# Antibody substitutions against a molybdopterin synthase sulfur carrier subunit

The target is the molybdopterin synthase sulfur carrier subunit from an unclassified Marinobacterium.

Target sequence: MLKIVYFASLKDRIGRSEESIDLPEGISSVDSLIDHLSTMHGEEWSSTINGSTVLVAVNHEMSDRSAPIKEGDEVAFFPPVTGG

Starting antibody Fv, numbered sequentially along each chain: VH: DVQLQESGPSLVKPSQTLSLTCSVTGDSDDDDWFSWIRKFPGNRLEYMGFVNGYGFMYYNPSLKSRISITRDTSKNQYYLDLNSVTTEDTATYYCANYDLEYWGQGTLVTVSA VL: DIVLTQSPATLSVTPGNSVSLSCRASQSIKNDVHWYQQKSHESPRLLIKYASTLHSGIPSRFSGSGSGTDFTLSINSVETEDFGMYFCQQTLELPRTFGGGTKLEIK

Predicted structure:
Amino acid sequence: MLKIVYFASLKDRIGRSEESIDLPEGISSVDSLIDHLSTMHGEEWSSTINGSTVLVAVNHEMSDRSAPIKEGDEVAFFPPVTGG
Amino acid sequence: DVQLQESGPSLVKPSQTLSLTCSVTGDSDDDDWFSWIRKFPGNRLEYMGFVNGYGFMYYNPSLKSRISITRDTSKNQYYLDLNSVTTEDTATYYCANYDLEYWGQGTLVTVSA
Amino acid sequence: DIVLTQSPATLSVTPGNSVSLSCRASQSIKNDVHWYQQKSHESPRLLIKYASTLHSGIPSRFSGSGSGTDFTLSINSVETEDFGMYFCQQTLELPRTFGGGTKLEIK
Repeated sequence: MLKIVYFASLKDRIGRSEESIDLPEGISSVDSLIDHLSTMHGEEWSSTINGSTVLVAVNHEMSDRSAPIKEGDEVAFFPPVTGG
Repeated sequence: DVQLQESGPSLVKPSQTLSLTCSVTGDSDDDDWFSWIRKFPGNRLEYMGFVNGYGFMYYNPSLKSRISITRDTSKNQYYLDLNSVTTEDTATYYCANYDLEYWGQGTLVTVSA
Repeated sequence: DIVLTQSPATLSVTPGNSVSLSCRASQSIKNDVHWYQQKSHESPRLLIKYASTLHSGIPSRFSGSGSGTDFTLSINSVETEDFGMYFCQQTLELPRTFGGGTKLEIK
């Protein structure tokens, strides 16, 4: 199982705070995971995750979308961080 | 607005762990990110890393084997641990918010035998 | 890491005159540069965000310009409270990095 977590305003825009999936064969990076989840959830999910500078973390460490992932990992999404 | 204050020892011996606390008061929540920065003698600044209230973090690769940044959200405190220090870790240590708009007063830590 | 080179290292000025401080990046950082002032025994103070955006509460005699690799902090009619260290910082890439600073001192 791969765990996906949504933080701050993304929870409301996505409509959930987390989900879990079995990691399909051939999905080994955050980019490929985003493509898979876009297919599962549709255009509204895709535009939310891809339409702004959404940040990503793998296993609580901030990373970029090329980061590798494997079964048992946690992938977190955050809206762009602003000051104040 | 937020206020930040660093606390911890001012003198640490080589090979020990430097441990500092950042106390945050004012308007913040678990989605906010807090940074650690240090200023060496000679005015060089180094961005050490950041963490949010959920424990998501980033560490400067130059420190990655020695640094840990953690939190206790019930106390609204953020912690810096730097292991295996040498005299080259002598610096003034600051905590700040992510945008570096609000800074603590800074605390000088001297690493000396 | 992106290196920021500030020049000059020290700048002596008579109050009332205007100055410009340089920050040069080792690669393009678009407009993701920020300027800080630090006086003796104080914490850094944010002056300019994103190359040219004046931070709230900062006097209008401060201004920033530039994009890409070359950035300038300008102080029109320097006042005695302006003396101290000035740092640029980039936030385009991690790790965030600072310039080496320019000391502004009274002539």

All structures and changes in binding described here are computed predictions, not measurements.

## CDR-H2 and the target's strands

The first mutant combines heavy D30E and F56Y. D30 has no steady target contact, while F56 rests against target F7, A57, H60, A76 and F78. The mutant is a better predicted binder, and both substitutions are carried forward. Y56 keeps the ring's contacts and adds a hydrogen bond to target E74. Since E30 stays clear of the target, the new hydroxyl is the likelier cause, although it is not tested alone.

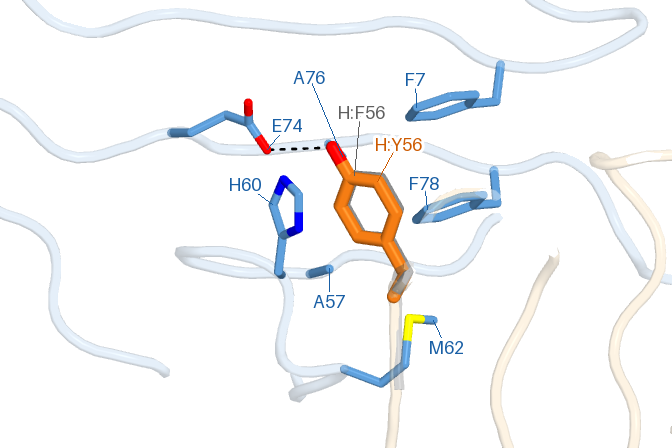
Heavy F56Y beside target F7, H60, E74 and F78, with the old side chain gray, the new one orange and target residues blue. Dashes in these pictures mark polar contacts in a single prediction; the text counts only contacts that most of the models share.

Heavy Y58F and N97R come next. Y58 lies against target M62, and N97 grazes target G83 and G84. Predicted binding is essentially unchanged, so neither is kept. F58 only brushes M62 and R97 has no steady contact, suggesting that the lost contacts contribute little.

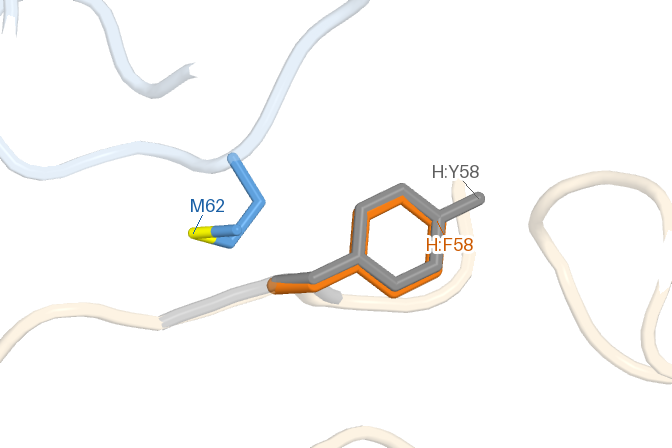
Heavy Y58F with target M62.

Heavy Y56V replaces the ring that spans the patch around target F7 and F78 and bonds to E74. This mutant is expected to be a much weaker binder and is discarded. No reliable pose emerges. Valine is hydrophobic, but probably too short to cover this surface, and it has no hydroxyl.

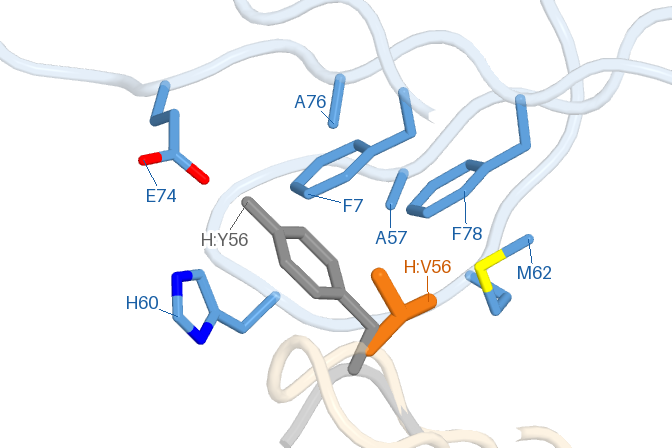
Heavy Y56V laid onto the earlier design's pose, with target F7, H60, E74 and F78.

Heavy G55K adds a long, charged side chain where glycine just reaches target H60. The predicted effect is negative, and G55 stays. K55 makes the same faint contact, while heavy W33 loses target V81. The loop may need glycine's backbone freedom.

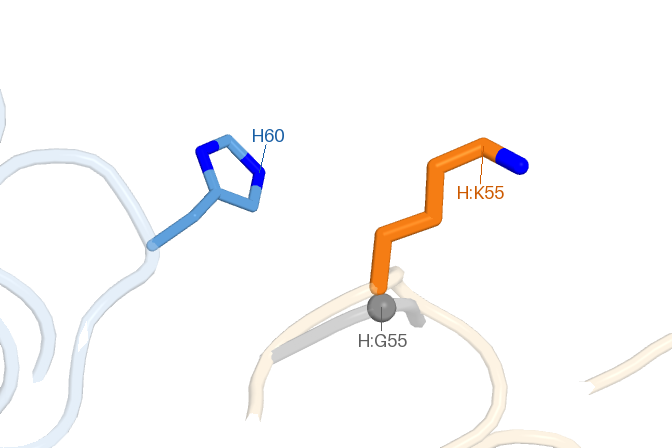
Heavy G55K with target H60.

## CDR-H3 and the target's C-terminus

Heavy N97Y and Y102H alter residues that skim the target's tail, N97 at G83 and G84, and Y102 at G84. The pair is predicted to impair binding and is dropped. Y97 now lies against both glycines, and H102 has no steady contact. Extra contact with this probably flexible tail does not ensure a gain, though either substitution could cause the loss.

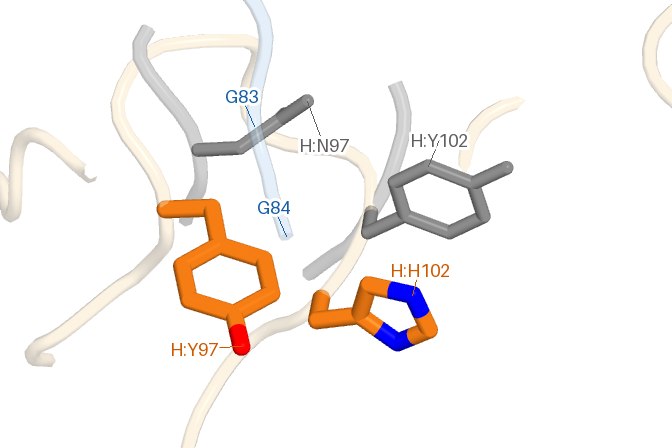
Heavy N97Y and Y102H with target G83 and G84.

## Around target M62, A8 and F78

Heavy F50I exchanges a ring that contacts target M62 for a branched aliphatic side chain. It is predicted to improve binding and joins the best design so far. I50 still meets M62, and light L94 now does too, while heavy Y58 eases away. The smaller residue may let the methionine settle between the heavy and light chains.

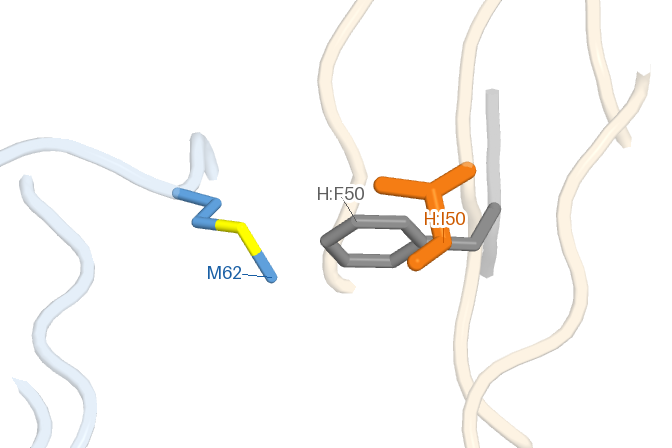
Heavy F50I with target M62.

In the mutant with heavy D31S and Y58D, the original residues are marginal: D31 brushes target A8, and Y58 brushes target E61 and M62. It is a far poorer predicted binder and is set aside. The antibody adopts a different pose, with neither new residue in steady contact. Repulsion between D58 and target E61 is plausible, but the two substitutions cannot be separated.

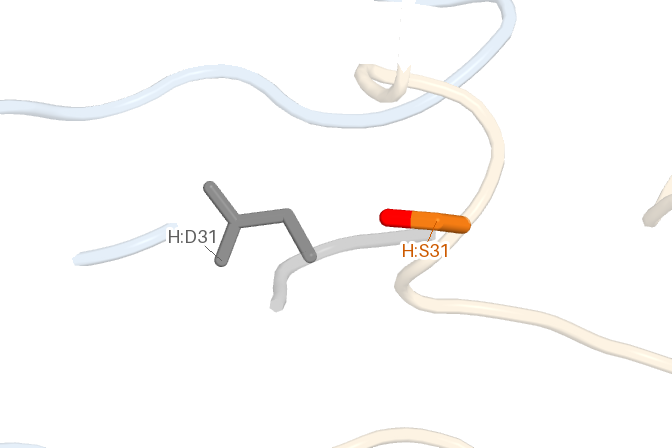
Heavy D31S, with the old binder laid onto the new pose and no target residue near enough to draw.

Heavy N52M and Y102L replace residues in light contact with target F78 and G84, respectively. The predicted effect is strongly negative, and both are rejected. The model finds no dependable pose. Such faint original contacts do not explain the loss, though one of these residues may support its loop's shape.

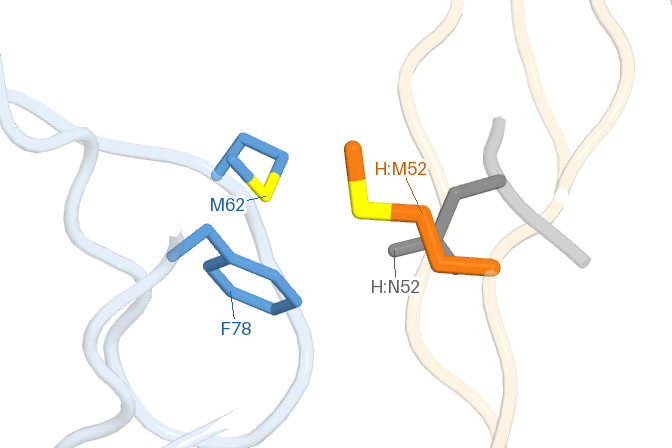
Heavy N52M with target M62 and F78.

## The CDR-H3 and CDR-H1 edges

Heavy E101N and Y102F remove a charge and a hydroxyl from residues that graze target G83 and G84, respectively. Predicted binding stays about level, and the pair is not adopted. Neither new residue touches the target steadily, so these tail contacts appear dispensable.

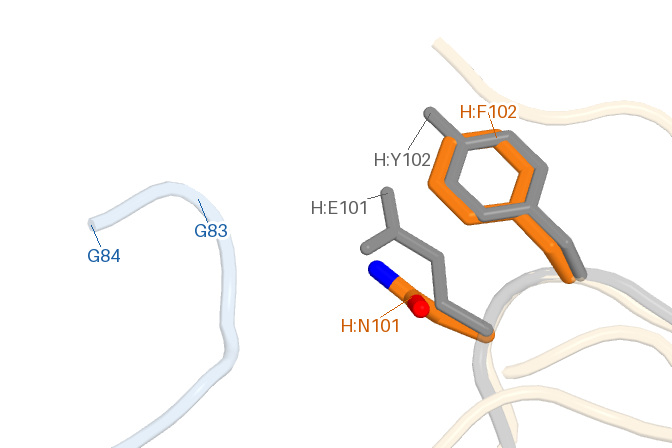
Heavy E101N and Y102F with target G83 and G84.

Heavy D31A and D32Y remove two acidic side chains, of which D31 skims target A8 and D32 has no steady partner. The predicted effect is neutral, so the aspartates remain. A31 reaches target P79, Y32 reaches V81, and heavy Y98 gains M62. Why the added packing brings no benefit is unclear.

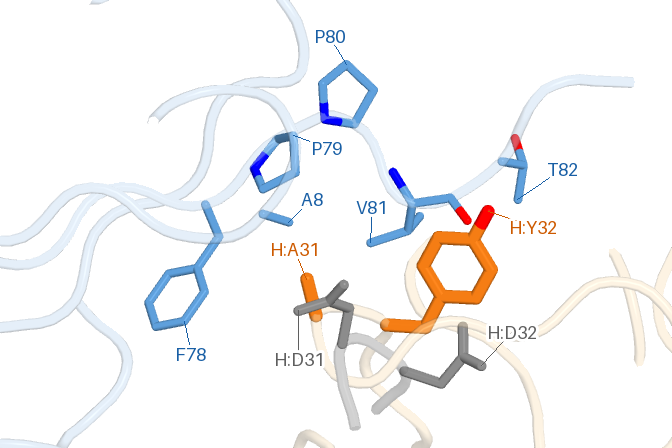
Heavy D31A and D32Y with target A8, P79 and V81.

## The CDR-H2 tyrosines

Heavy Y56S puts a small polar residue in place of the ring that covers target F7, A57, H60, A76 and F78. It is predicted to impair binding severely, and Y56 stays. No convincing pose is found. Serine retains a hydroxyl, but presumably can neither reach target E74 nor fill the ring's space.

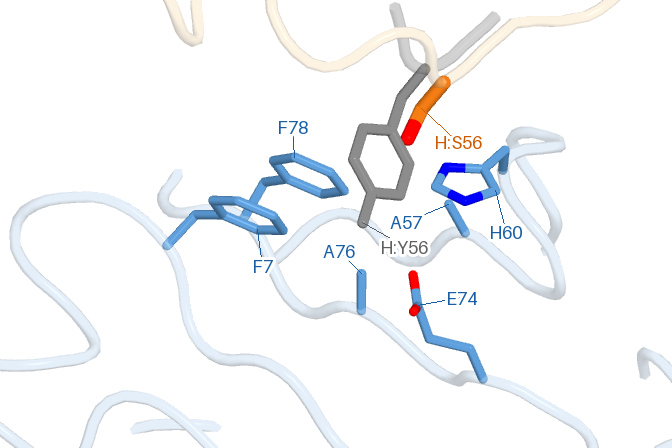
Heavy Y56S with target F7, H60, E74 and F78.

Heavy Y54L changes the nearby tyrosine, which leans on target F7. The mutant is expected to be a weaker binder and is not retained. L54 still contacts F7, so hydrophobic contact alone seems insufficient. A flat ring may fit the target's phenylalanine better.

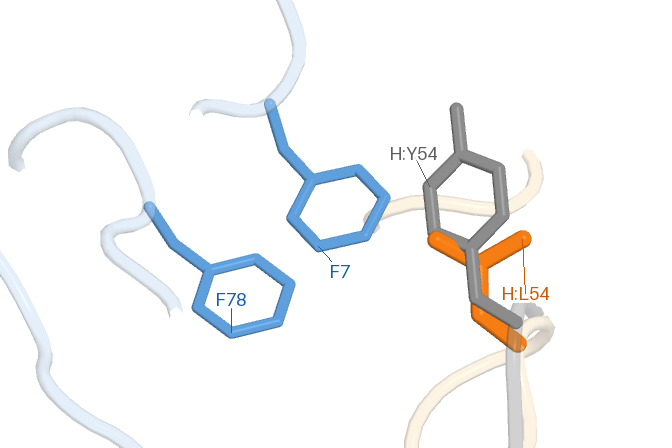
Heavy Y54L with target F7 and F78.

## Acidic residues near the target's tail

Heavy D27N neutralizes a residue that only just meets target G84. Predicted binding hardly moves, and D27 is left in place. N27 has no steady contact, consistent with a peripheral position whose charge matters little.

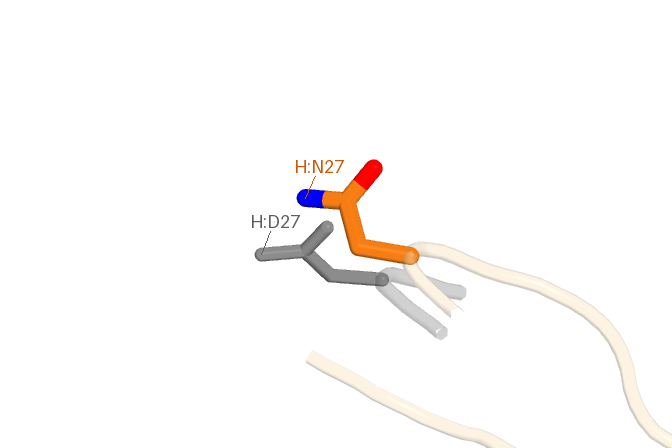
Heavy D27N, with no target residue near enough to draw.

Heavy D99E lengthens a side chain that brushes target V81, T82 and G83. The mutant is neither a better nor a poorer predicted binder and is not carried forward. E99 rests on T82, and heavy Y98 gains target M62. The tail seems to accommodate either acid.

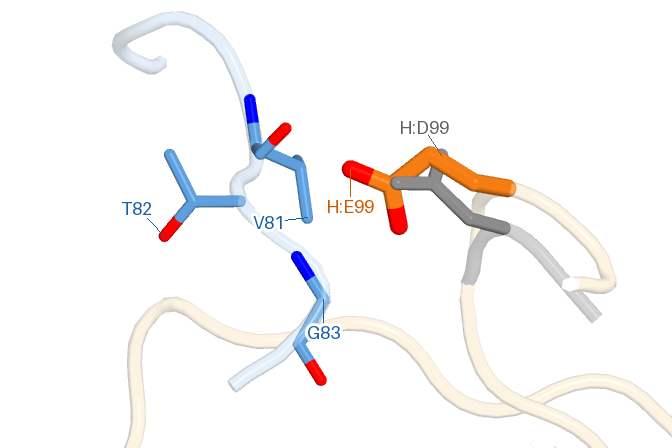
Heavy D99E with target V81, T82 and G83.

## CDR-H2 against target H60 to M62

Heavy Y56V is now tested with I50 present, again removing the ring from the F7 and F78 patch and the bond to target E74. The predicted effect is sharply negative, and the substitution is discarded. This time a pose is obtained, with V56 against target E61 and F78 and heavy Y98 against M62. Most of the tyrosine's contacts are gone, supporting the need for a large ring.

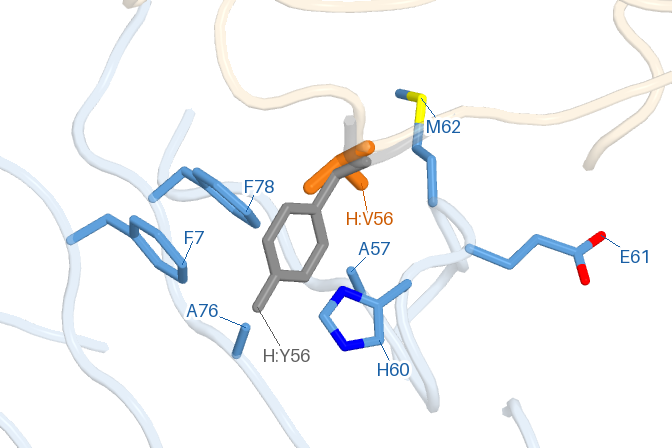
Heavy Y56V with target F7, H60, E61 and F78.

Heavy M57P alters a residue that touches target E61 and forms backbone-to-backbone hydrogen bonds with H60 and M62. It is expected to be a far weaker binder, so M57 stays. The bond to H60 disappears and the pose shifts. Heavy Y54 gains target F78 and heavy Y56 gains M62, but light L94 loses M62. Proline has no amide hydrogen to donate, which probably breaks the strand-like pairing.

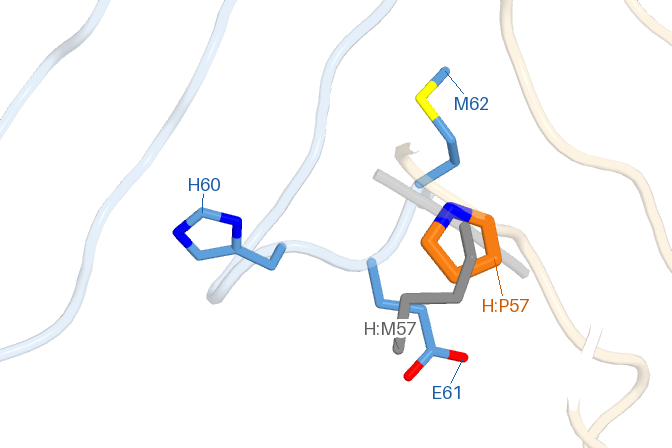
Heavy M57P with target H60, E61 and M62.

## Around target A8, P79 and F7

Heavy D31N converts the carboxylate that grazes target A8 into an amide. The result is a better predicted binder, which becomes the best design so far. N31 sits against target A8 and P79 and hydrogen-bonds to the P79 backbone, while heavy Y54 gains F78 and heavy Y98 gains M62. Unlike aspartate, asparagine can donate a hydrogen bond to the proline's carbonyl. That bond may be the key, since A31 also reaches P79 in a double mutant with no predicted gain.

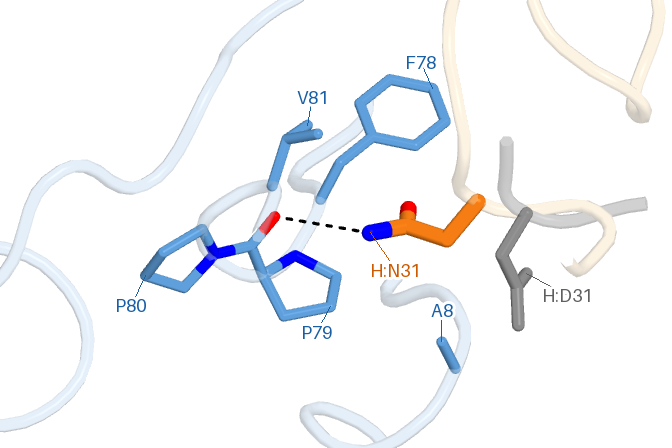
Heavy D31N with target A8, F78 and P79.

Heavy Y54T shortens the residue that now contacts both target F7 and F78. It is predicted to impair binding greatly and is rejected. T54 scarcely reaches either ring, and heavy N31 loses its packing and hydrogen bond at target P79. As with leucine, the aromatic surface seems to be missed, and here it may also help position CDR-H1.

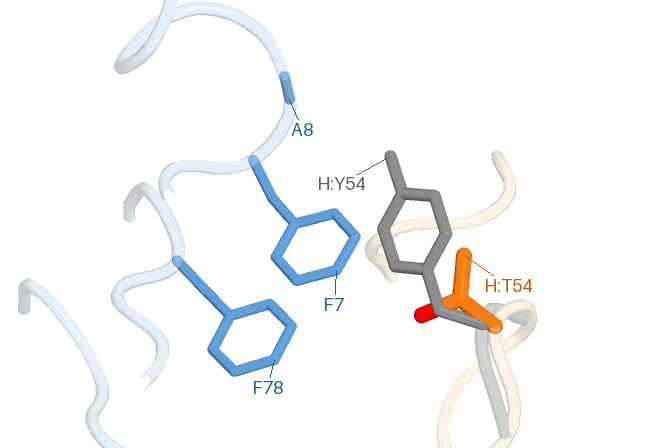
Heavy Y54T with target F7, A8 and F78.

## The resulting design

The best design overall carries heavy D30E, D31N, F50I and F56Y. It is expected to be a much stronger binder than the starting antibody, and its interface is modelled with confidence.

Final sequence: VH: DVQLQESGPSLVKPSQTLSLTCSVTGDSDENDWFSWIRKFPGNRLEYMGIVNGYGYMYYNPSLKSRISITRDTSKNQYYLDLNSVTTEDTATYYCANYDLEYWGQGTLVTVSA VL: DIVLTQSPATLSVTPGNSVSLSCRASQSIKNDVHWYQQKSHESPRLLIKYASTLHSGIPSRFSGSGSGTDFTLSINSVETEDFGMYFCQQTLELPRTFGGGTKLEIK

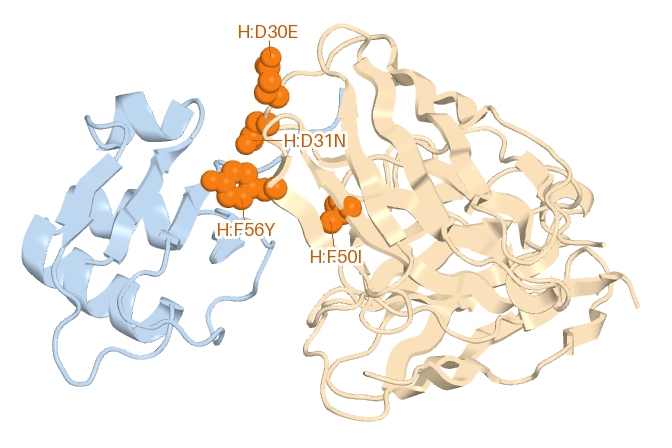
The final complex, with the target pale blue, the binder pale orange and side chains that differ from the start as orange spheres.

## What the predictions favor

The predictions favor aromatic rings over the target's F7 and F78. Heavy 56 does best as tyrosine, which covers this patch and reaches target E74, and heavy 54 also prefers tyrosine. Heavy 57 needs a backbone able to pair with target H60 and M62, and heavy 31 benefits from a neutral donor for the P79 backbone.

Target M62 is best met by hydrophobic side chains, with isoleucine preferred to phenylalanine at heavy 50. Heavy W33, heavy Y98 and light L94 complete that site in the model, although none is varied.

The predictions disfavor smaller, nonaromatic residues at heavy 54 and 56, proline at heavy 57 and lysine in place of heavy G55. Heavy N52 and Y58 call for caution, since N52M and Y58D each appear in a double mutant with a large predicted loss. Changes facing the target's tail, T82 to G84, bring no predicted gain.